Client: The target is a VapC family toxin of a type II toxin-antitoxin system, from a Rubrobacteraceae bacterium, and the binder is a nanobody.

Target sequence: MSADAGGAAQASGPTVIDASAVLAWLRDEPGSDTVAGRLDGSFLSAVNLSEVLQKHLAVGTLSGPEAAGFAGDLASLGLSVVPFREREAALAAVLWDETRRLGLGLADRACMATAVGFGLPALTADRPWAEVEWKGLSVELIR

Starting nanobody: QVQLQESGGGLVQAGGSLRLSCAASGNTPDLRIMGWYRQAPGKEREFVAAIKLSGSTNYADSVKGRFTISRDNAKNTVYLQMNSLKPEDTAVYYCASFFKRYWGQGTQVTVSS

Folding the sequences together gives this model.
Amino acid sequence: MSADAGGAAQASGPTVIDASAVLAWLRDEPGSDTVAGRLDGSFLSAVNLSEVLQKHLAVGTLSGPEAAGFAGDLASLGLSVVPFREREAALAAVLWDETRRLGLGLADRACMATAVGFGLPALTADRPWAEVEWKGLSVELIR
Amino acid sequence: QVQLQESGGGLVQAGGSLRLSCAASGNTPDLRIMGWYRQAPGKEREFVAAIKLSGSTNYADSVKGRFTISRDNAKNTVYLQMNSLKPEDTAVYYCASFFKRYWGQGTQVTVSS
Repeated sequence: MSADAGGAAQASGPTVIDASAVLAWLRDEPGSDTVAGRLDGSFLSAVNLSEVLQKHLAVGTLSGPEAAGFAGDLASLGLSVVPFREREAALAAVLWDETRRLGLGLADRACMATAVGFGLPALTADRPWAEVEWKGLSVELIR
Repeated sequence: QVQLQESGGGLVQAGGSLRLSCAASGNTPDLRIMGWYRQAPGKEREFVAAIKLSGSTNYADSVKGRFTISRDNAKNTVYLQMNSLKPEDTAVYYCASFFKRYWGQGTQVTVSS
């Protein structure tokens, strides 16, 4: 899929949102309003969806059926869950050497790989992402 | 812990208007995003509209330009203004929260030709 949208990477345009930003929005943490303003037209990797769901299930804030309906609710609000496929897996692997010393794991790299592939900025609450130097990766912090 | 109470349904002629209300009570901090679904006889429940605390809205294509969702955060109440009603809009309308899921009991809207 062509990611020509990357040429229009503006503060108000589509993003690929990571789990930390989605959680900040759901929990009304600092940066919540920034995330809320970017949901429409944006994307969430299925890997990051799994991370968000796991955290809500672990603390009991969602039931199993509510977790199963979560992606549909996101879609109604304009945030599309996208699959993690071979292209994203390859990019996530290549990103390992630049991210491992920052404590960034596979789920973080899945978001970054998705953002690079779409030509869109990655939106995160996690400040160490700003230290990742990778051609084609643009990182925006929500706080 | 949260209860949602719809009101404002009824019978209306095609081309008419109705305004639905959904009052929320209980532990309402879980109600950051609220909306409306509808279910016509023999059909699956479908999304109609949603509104965030910020006032940002989303609509199903079938109702864009005719329906307006709004909220009064001080009253914990969400509204659906339905204009230019069509027989196809006939359904039970349900108020709902998003993610942490609460449902209202539903209110019947019937649009006669």

How does it sit?

Consultant: All structures and outcomes here come from computation, not experiment. Numbering runs sequentially along each chain, with no antibody scheme.

The site is largely helical. In the binder's CDR3, F99 nestles among target W25, L26, F70, D73, L74 and L77, with F98 alongside, while K100 and R101 form salt bridges to target E66 and D73. In CDR1, I33 rests on the target's W25, and framework F47 leans on its S76.

Client: What does the candidate R32V+N58Y do?

Consultant: Binder R32, in CDR1, has a salt bridge to target D28, and N58, in CDR2, lies against target L77. Predicted binding is improved, making this the running best. V32 only grazes target L26, but Y58 hydrogen-bonds to target W25 and packs against W25 and L77. The ring's greater reach probably outweighs the lost bridge, though neither substitution is tested alone.

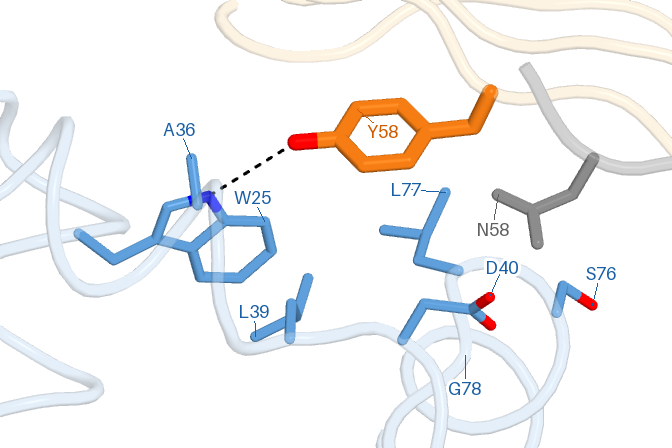
N58Y near target W25, L39 and L77, with the old side chain gray, the new one orange and target residues blue. Dashes in these pictures mark polar contacts in a single prediction; the discussion ignores those that don't recur across predictions.

Client: What about F98M+F99Y?

Consultant: F98 covers target D73 and L77, and F99 fills the mostly hydrophobic pocket. The pair is computed to be strongly unfavorable. M98 keeps the same partners, but Y99 shifts to hydrogen-bond with target H56 and T61, retaining only L26 of its old neighbors, and K100 loses its salt bridge. The hydroxyl may draw the ring toward polar partners.

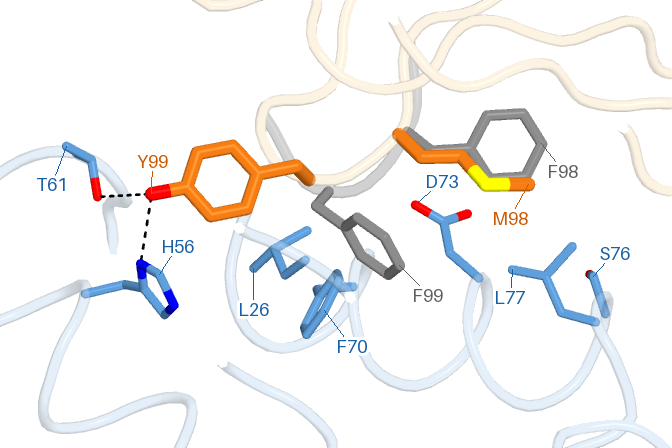
F98M+F99Y with target L26, H56, T61, D73 and L77.

Client: And Y58V+F99G?

Consultant: Y58 spans target W25 and L77, while F99 occupies the pocket. Predicted binding is greatly reduced, and no reliable pose emerges. Glycine would leave the pocket empty, and valine cannot supply tyrosine's hydrogen bond.

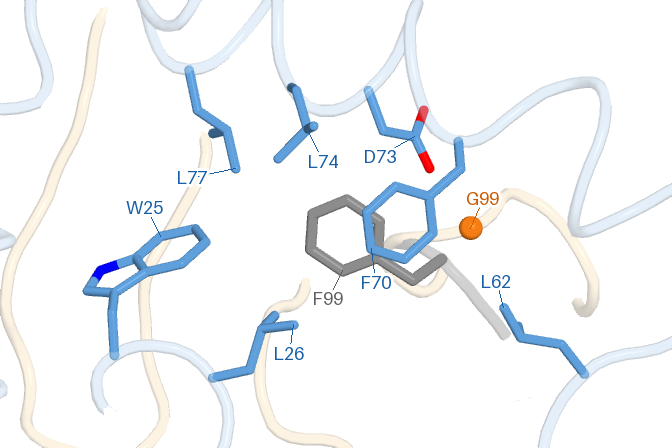
F99G, overlaid on the earlier pose, amid target W25, L26, F70 and L74.

Client: How does Y58A+F99N fare?

Consultant: It replaces the same rings, both touching target W25 and L77. This is computed to be very unfavorable, with the binder's placement uncertain. A polar amide likely suits the greasy pocket poorly, and alanine offers little surface.

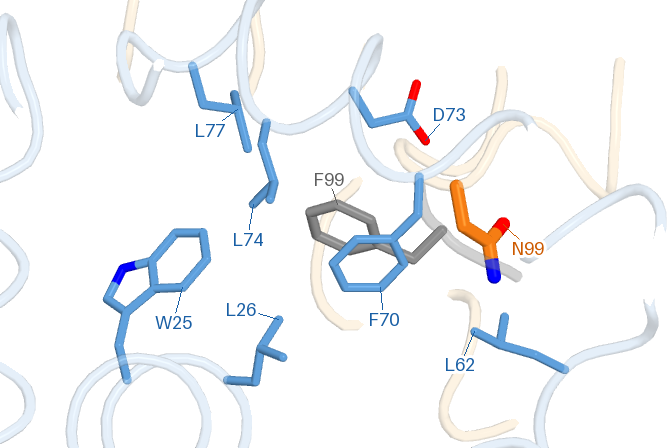
F99N, placed on the earlier pose, among target L26, F70, L74 and L77.

Client: What happens with P29K+V32I in CDR1?

Consultant: P29 has no lasting contact, and V32 just brushes target L26. Predicted binding is improved, so both carry forward into the running best. K29 still has no steady partner and I32 still only grazes L26, although Y58 now also reaches target L39. The local contacts don't explain the gain.

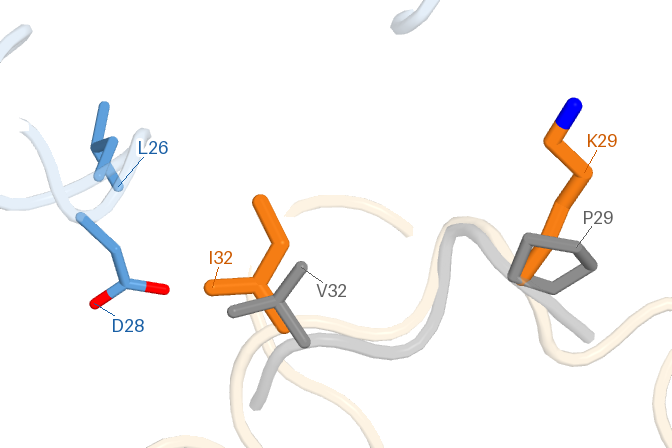
P29K+V32I, shown with target L26 and D28.

Client: Suppose we take F98K+K100F?

Consultant: F98 rests on target D73 and L77, and K100 pairs with target E66. The exchange is computed to be highly unfavorable and yields no dependable pose. It plausibly puts charge beside a leucine while depriving the glutamate of its partner.

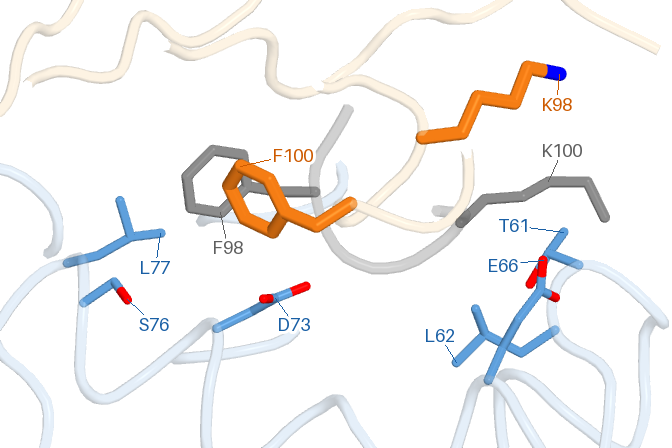
F98K+K100F, superimposed on the earlier pose, near target E66, D73 and L77.

Client: And F98W+R101K?

Consultant: Both original residues meet target D73, F98 by packing and R101 by a salt bridge. Predicted binding is reduced. K101 keeps the bridge and W98 adds target W25 and F70. However, F99 moves toward target L53 and H56, losing W25 and its backbone hydrogen bond to D73, and Y58 leaves target L39. The larger indole seems to crowd F99 out of position.

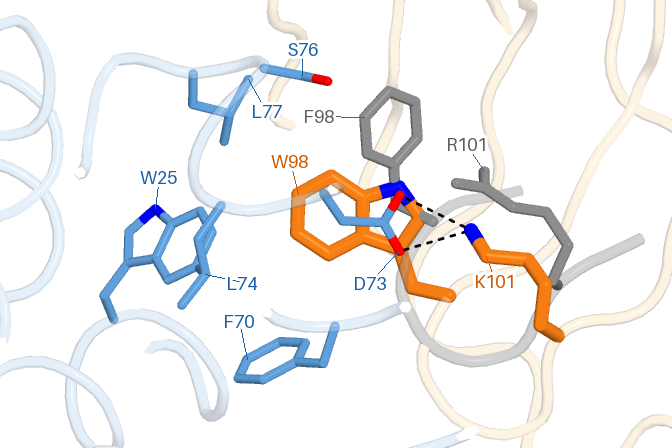
F98W+R101K beside target W25, F70, D73 and L77.

Client: What of S54T+F98Y?

Consultant: S54, in CDR2, hydrogen-bonds to target D28, and F98 lies over target D73 and L77. Predicted binding is sharply reduced, with no trustworthy pose. The added methyl or hydroxyl may fit poorly, but there are no contacts to show which.

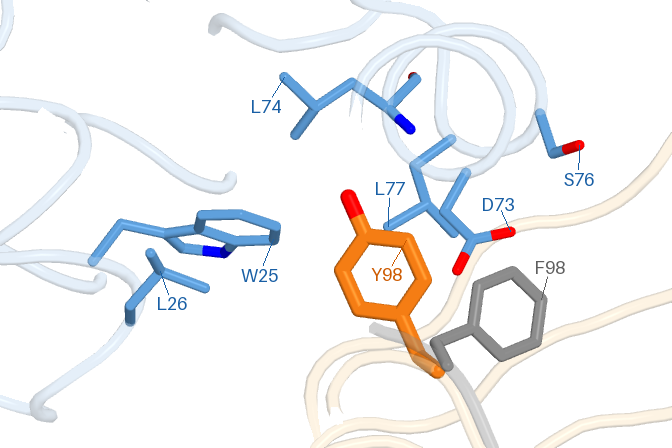
F98Y, laid onto the earlier pose, by target D73, S76 and L77.

Client: How about Y58T+F99L?

Consultant: Y58 now touches target W25, L39 and L77, and F99 sits against target W25, L26, F70, D73 and L74. The candidate is computed to be strongly unfavorable, and its pose is unresolved. Leucine stays hydrophobic and threonine keeps a hydroxyl, but both probably lack the rings' reach.

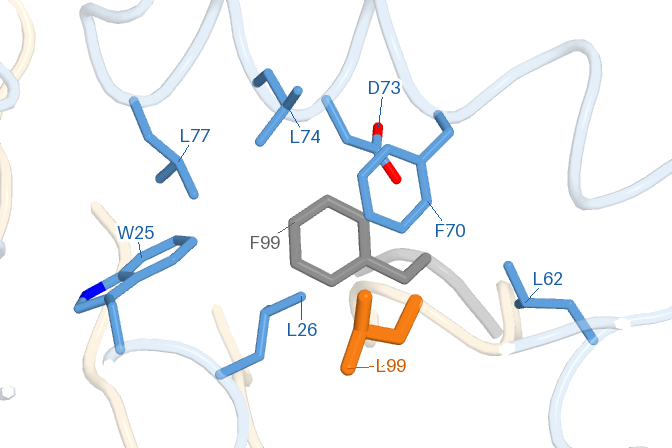
F99L, set on the earlier pose, among target W25, L26, F70 and L74.

Client: What does K52G+Y58N give?

Consultant: K52, in CDR2, packs on target W25, hydrogen-bonds to its backbone and forms a salt bridge with target D28. Y58 also holds W25. Predicted binding is greatly reduced. The pose shifts, G52 makes no stable contact, and S54 loses D28. N58 touches only target L77, including a hydrogen bond to its backbone. CDR2 apparently loses its grip around W25.

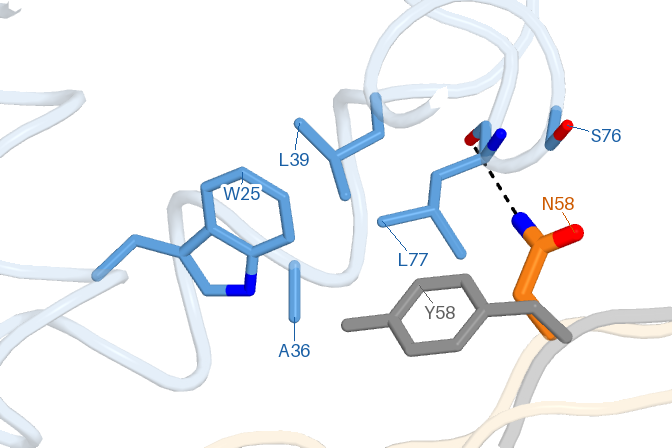
Y58N with target W25, L39 and L77.

Client: And F98E+R101D?

Consultant: F98 packs against target D73 and L77, and R101 balances D73's charge. This is computed to be very unfavorable, leaving no credible pose. New carboxylates beside that aspartate would likely repel it.

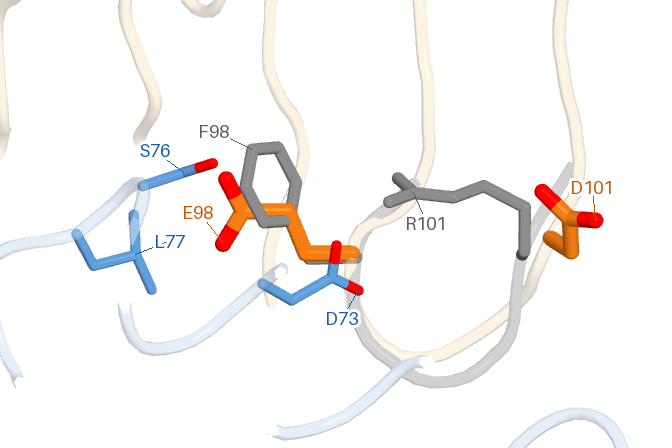
F98E+R101D, overlaid on the earlier pose, near target D73, S76 and L77.

Client: What about K52W+K100R?

Consultant: These lysines form salt bridges with target D28 and E66, respectively. Predicted binding is much reduced, and the placement is uncertain. Arginine preserves the charge whereas tryptophan does not, so position 52 is the likelier cause, though it isn't isolated.

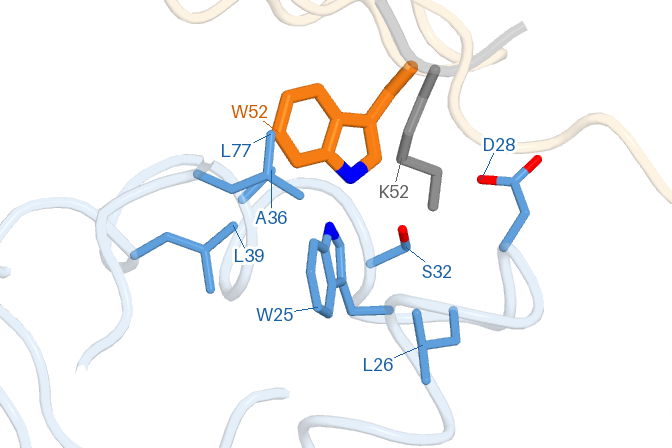
K52W near target W25, L26 and D28.

Client: How does Y58R+F99L do?

Consultant: Y58 lies on target W25, L39 and L77, with F99 in the pocket. The pair is computed to be highly unfavorable, without a reliable pose. Arginine brings charge to a hydrophobic patch, and leucine may underfill the pocket.

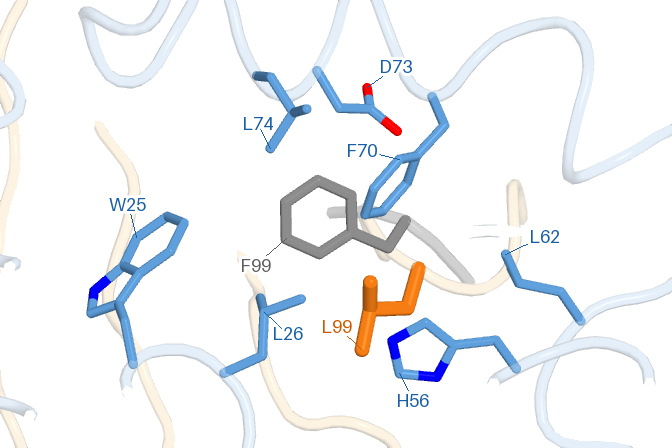
F99L amid target W25, L26, F70 and L74.

Client: And Y58R+F99W?

Consultant: Again Y58 gives up its place on target W25 and the leucines, and F99 its place by target F70 and L74. Predicted binding is steeply reduced, and no pose is convincing. Tryptophan may be too bulky here, but Y58R could account for the loss by itself.

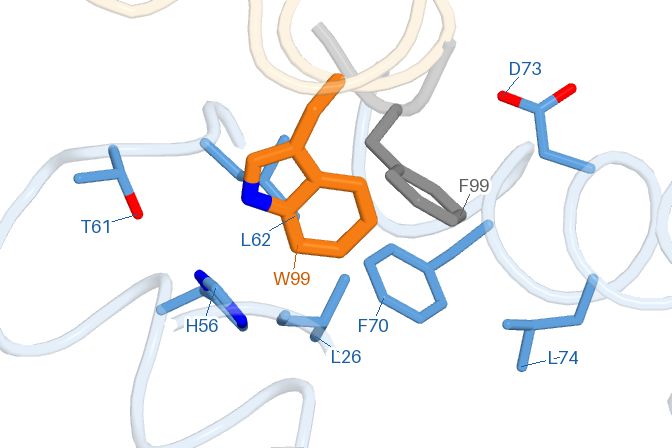
F99W, placed on the earlier pose, near target L26, H56, F70 and L74.

Client: What happens with S54N+F99L?

Consultant: S54 hydrogen-bonds to target D28, while F99 adds a backbone hydrogen bond with target D73 to its packing. The candidate is computed to be strongly unfavorable. Both hydrogen bonds survive, but L99 packs only on target L26 and F70, losing W25 and L74. That points to incomplete filling of the pocket.

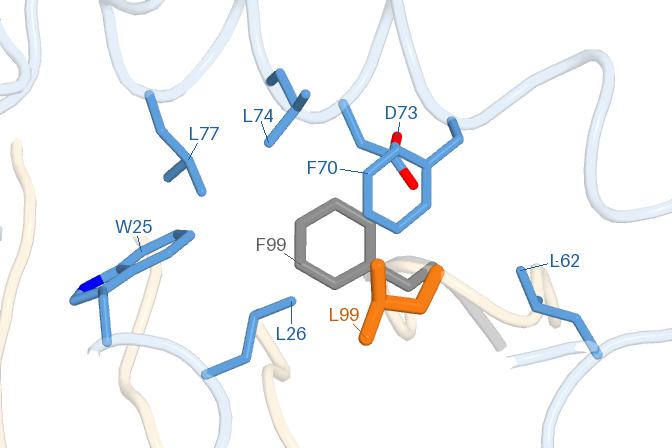
F99L with target W25, L26, F70, D73 and L74.

Client: And K52F+K100G?

Consultant: K52 engages target W25 and D28, and K100 engages target E66. Predicted binding is greatly reduced, with no well-defined pose. Neither replacement can form a salt bridge, and glycine may also loosen CDR3.

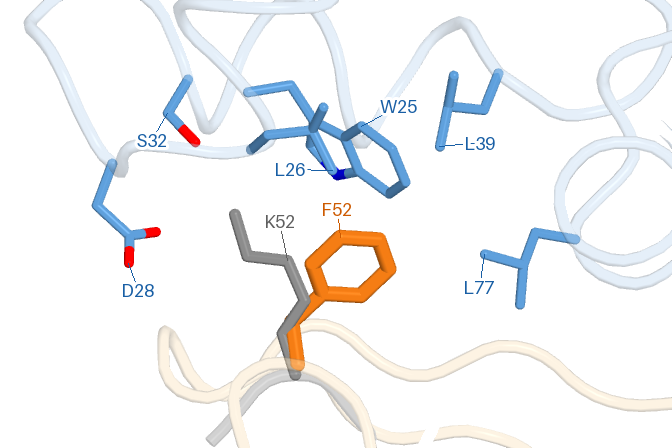
K52F, superimposed on the earlier pose, by target W25, L26 and D28.

Client: Which design comes out best overall?

Consultant: The one carrying P29K+R32I+N58Y relative to the start. Its predicted binding is greatly improved, and its interface is modelled with confidence.

Final sequence: QVQLQESGGGLVQAGGSLRLSCAASGNTKDLIIMGWYRQAPGKEREFVAAIKLSGSTYYADSVKGRFTISRDNAKNTVYLQMNSLKPEDTAVYYCASFFKRYWGQGTQVTVSS

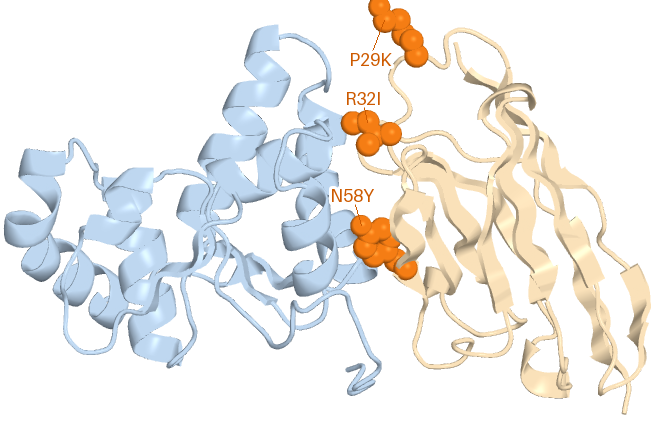
The whole final complex, with the target pale blue, the binder pale orange and side chains differing from the start as orange spheres.

Client: So what does this target want from a binder?

Consultant: The predictions favor an aromatic core flanked by positive charges, although substitutions come in pairs, so individual roles are inferred. Binder F99 fills the pocket formed by target W25, L26, F70 and L74, F98 covers target D73 and L77, and Y58 spans target W25, L39 and L77 while hydrogen-bonding to W25.

Around them, binder K52, K100 and R101 pair with target D28, E66 and D73, respectively, and S54 hydrogen-bonds to D28. In the framework, Y37 hydrogen-bonds to target S76, and F47 rests on target S76 and L77. CDR1 appears more tolerant, accepting lysine at 29 and a branched hydrophobic residue at 32.

The predictions argue against smaller, polar or bulkier replacements for F99, against replacing F98 or Y58, against removing the lysine charges at 52 and 100, and against placing acidic side chains beside the target's D73.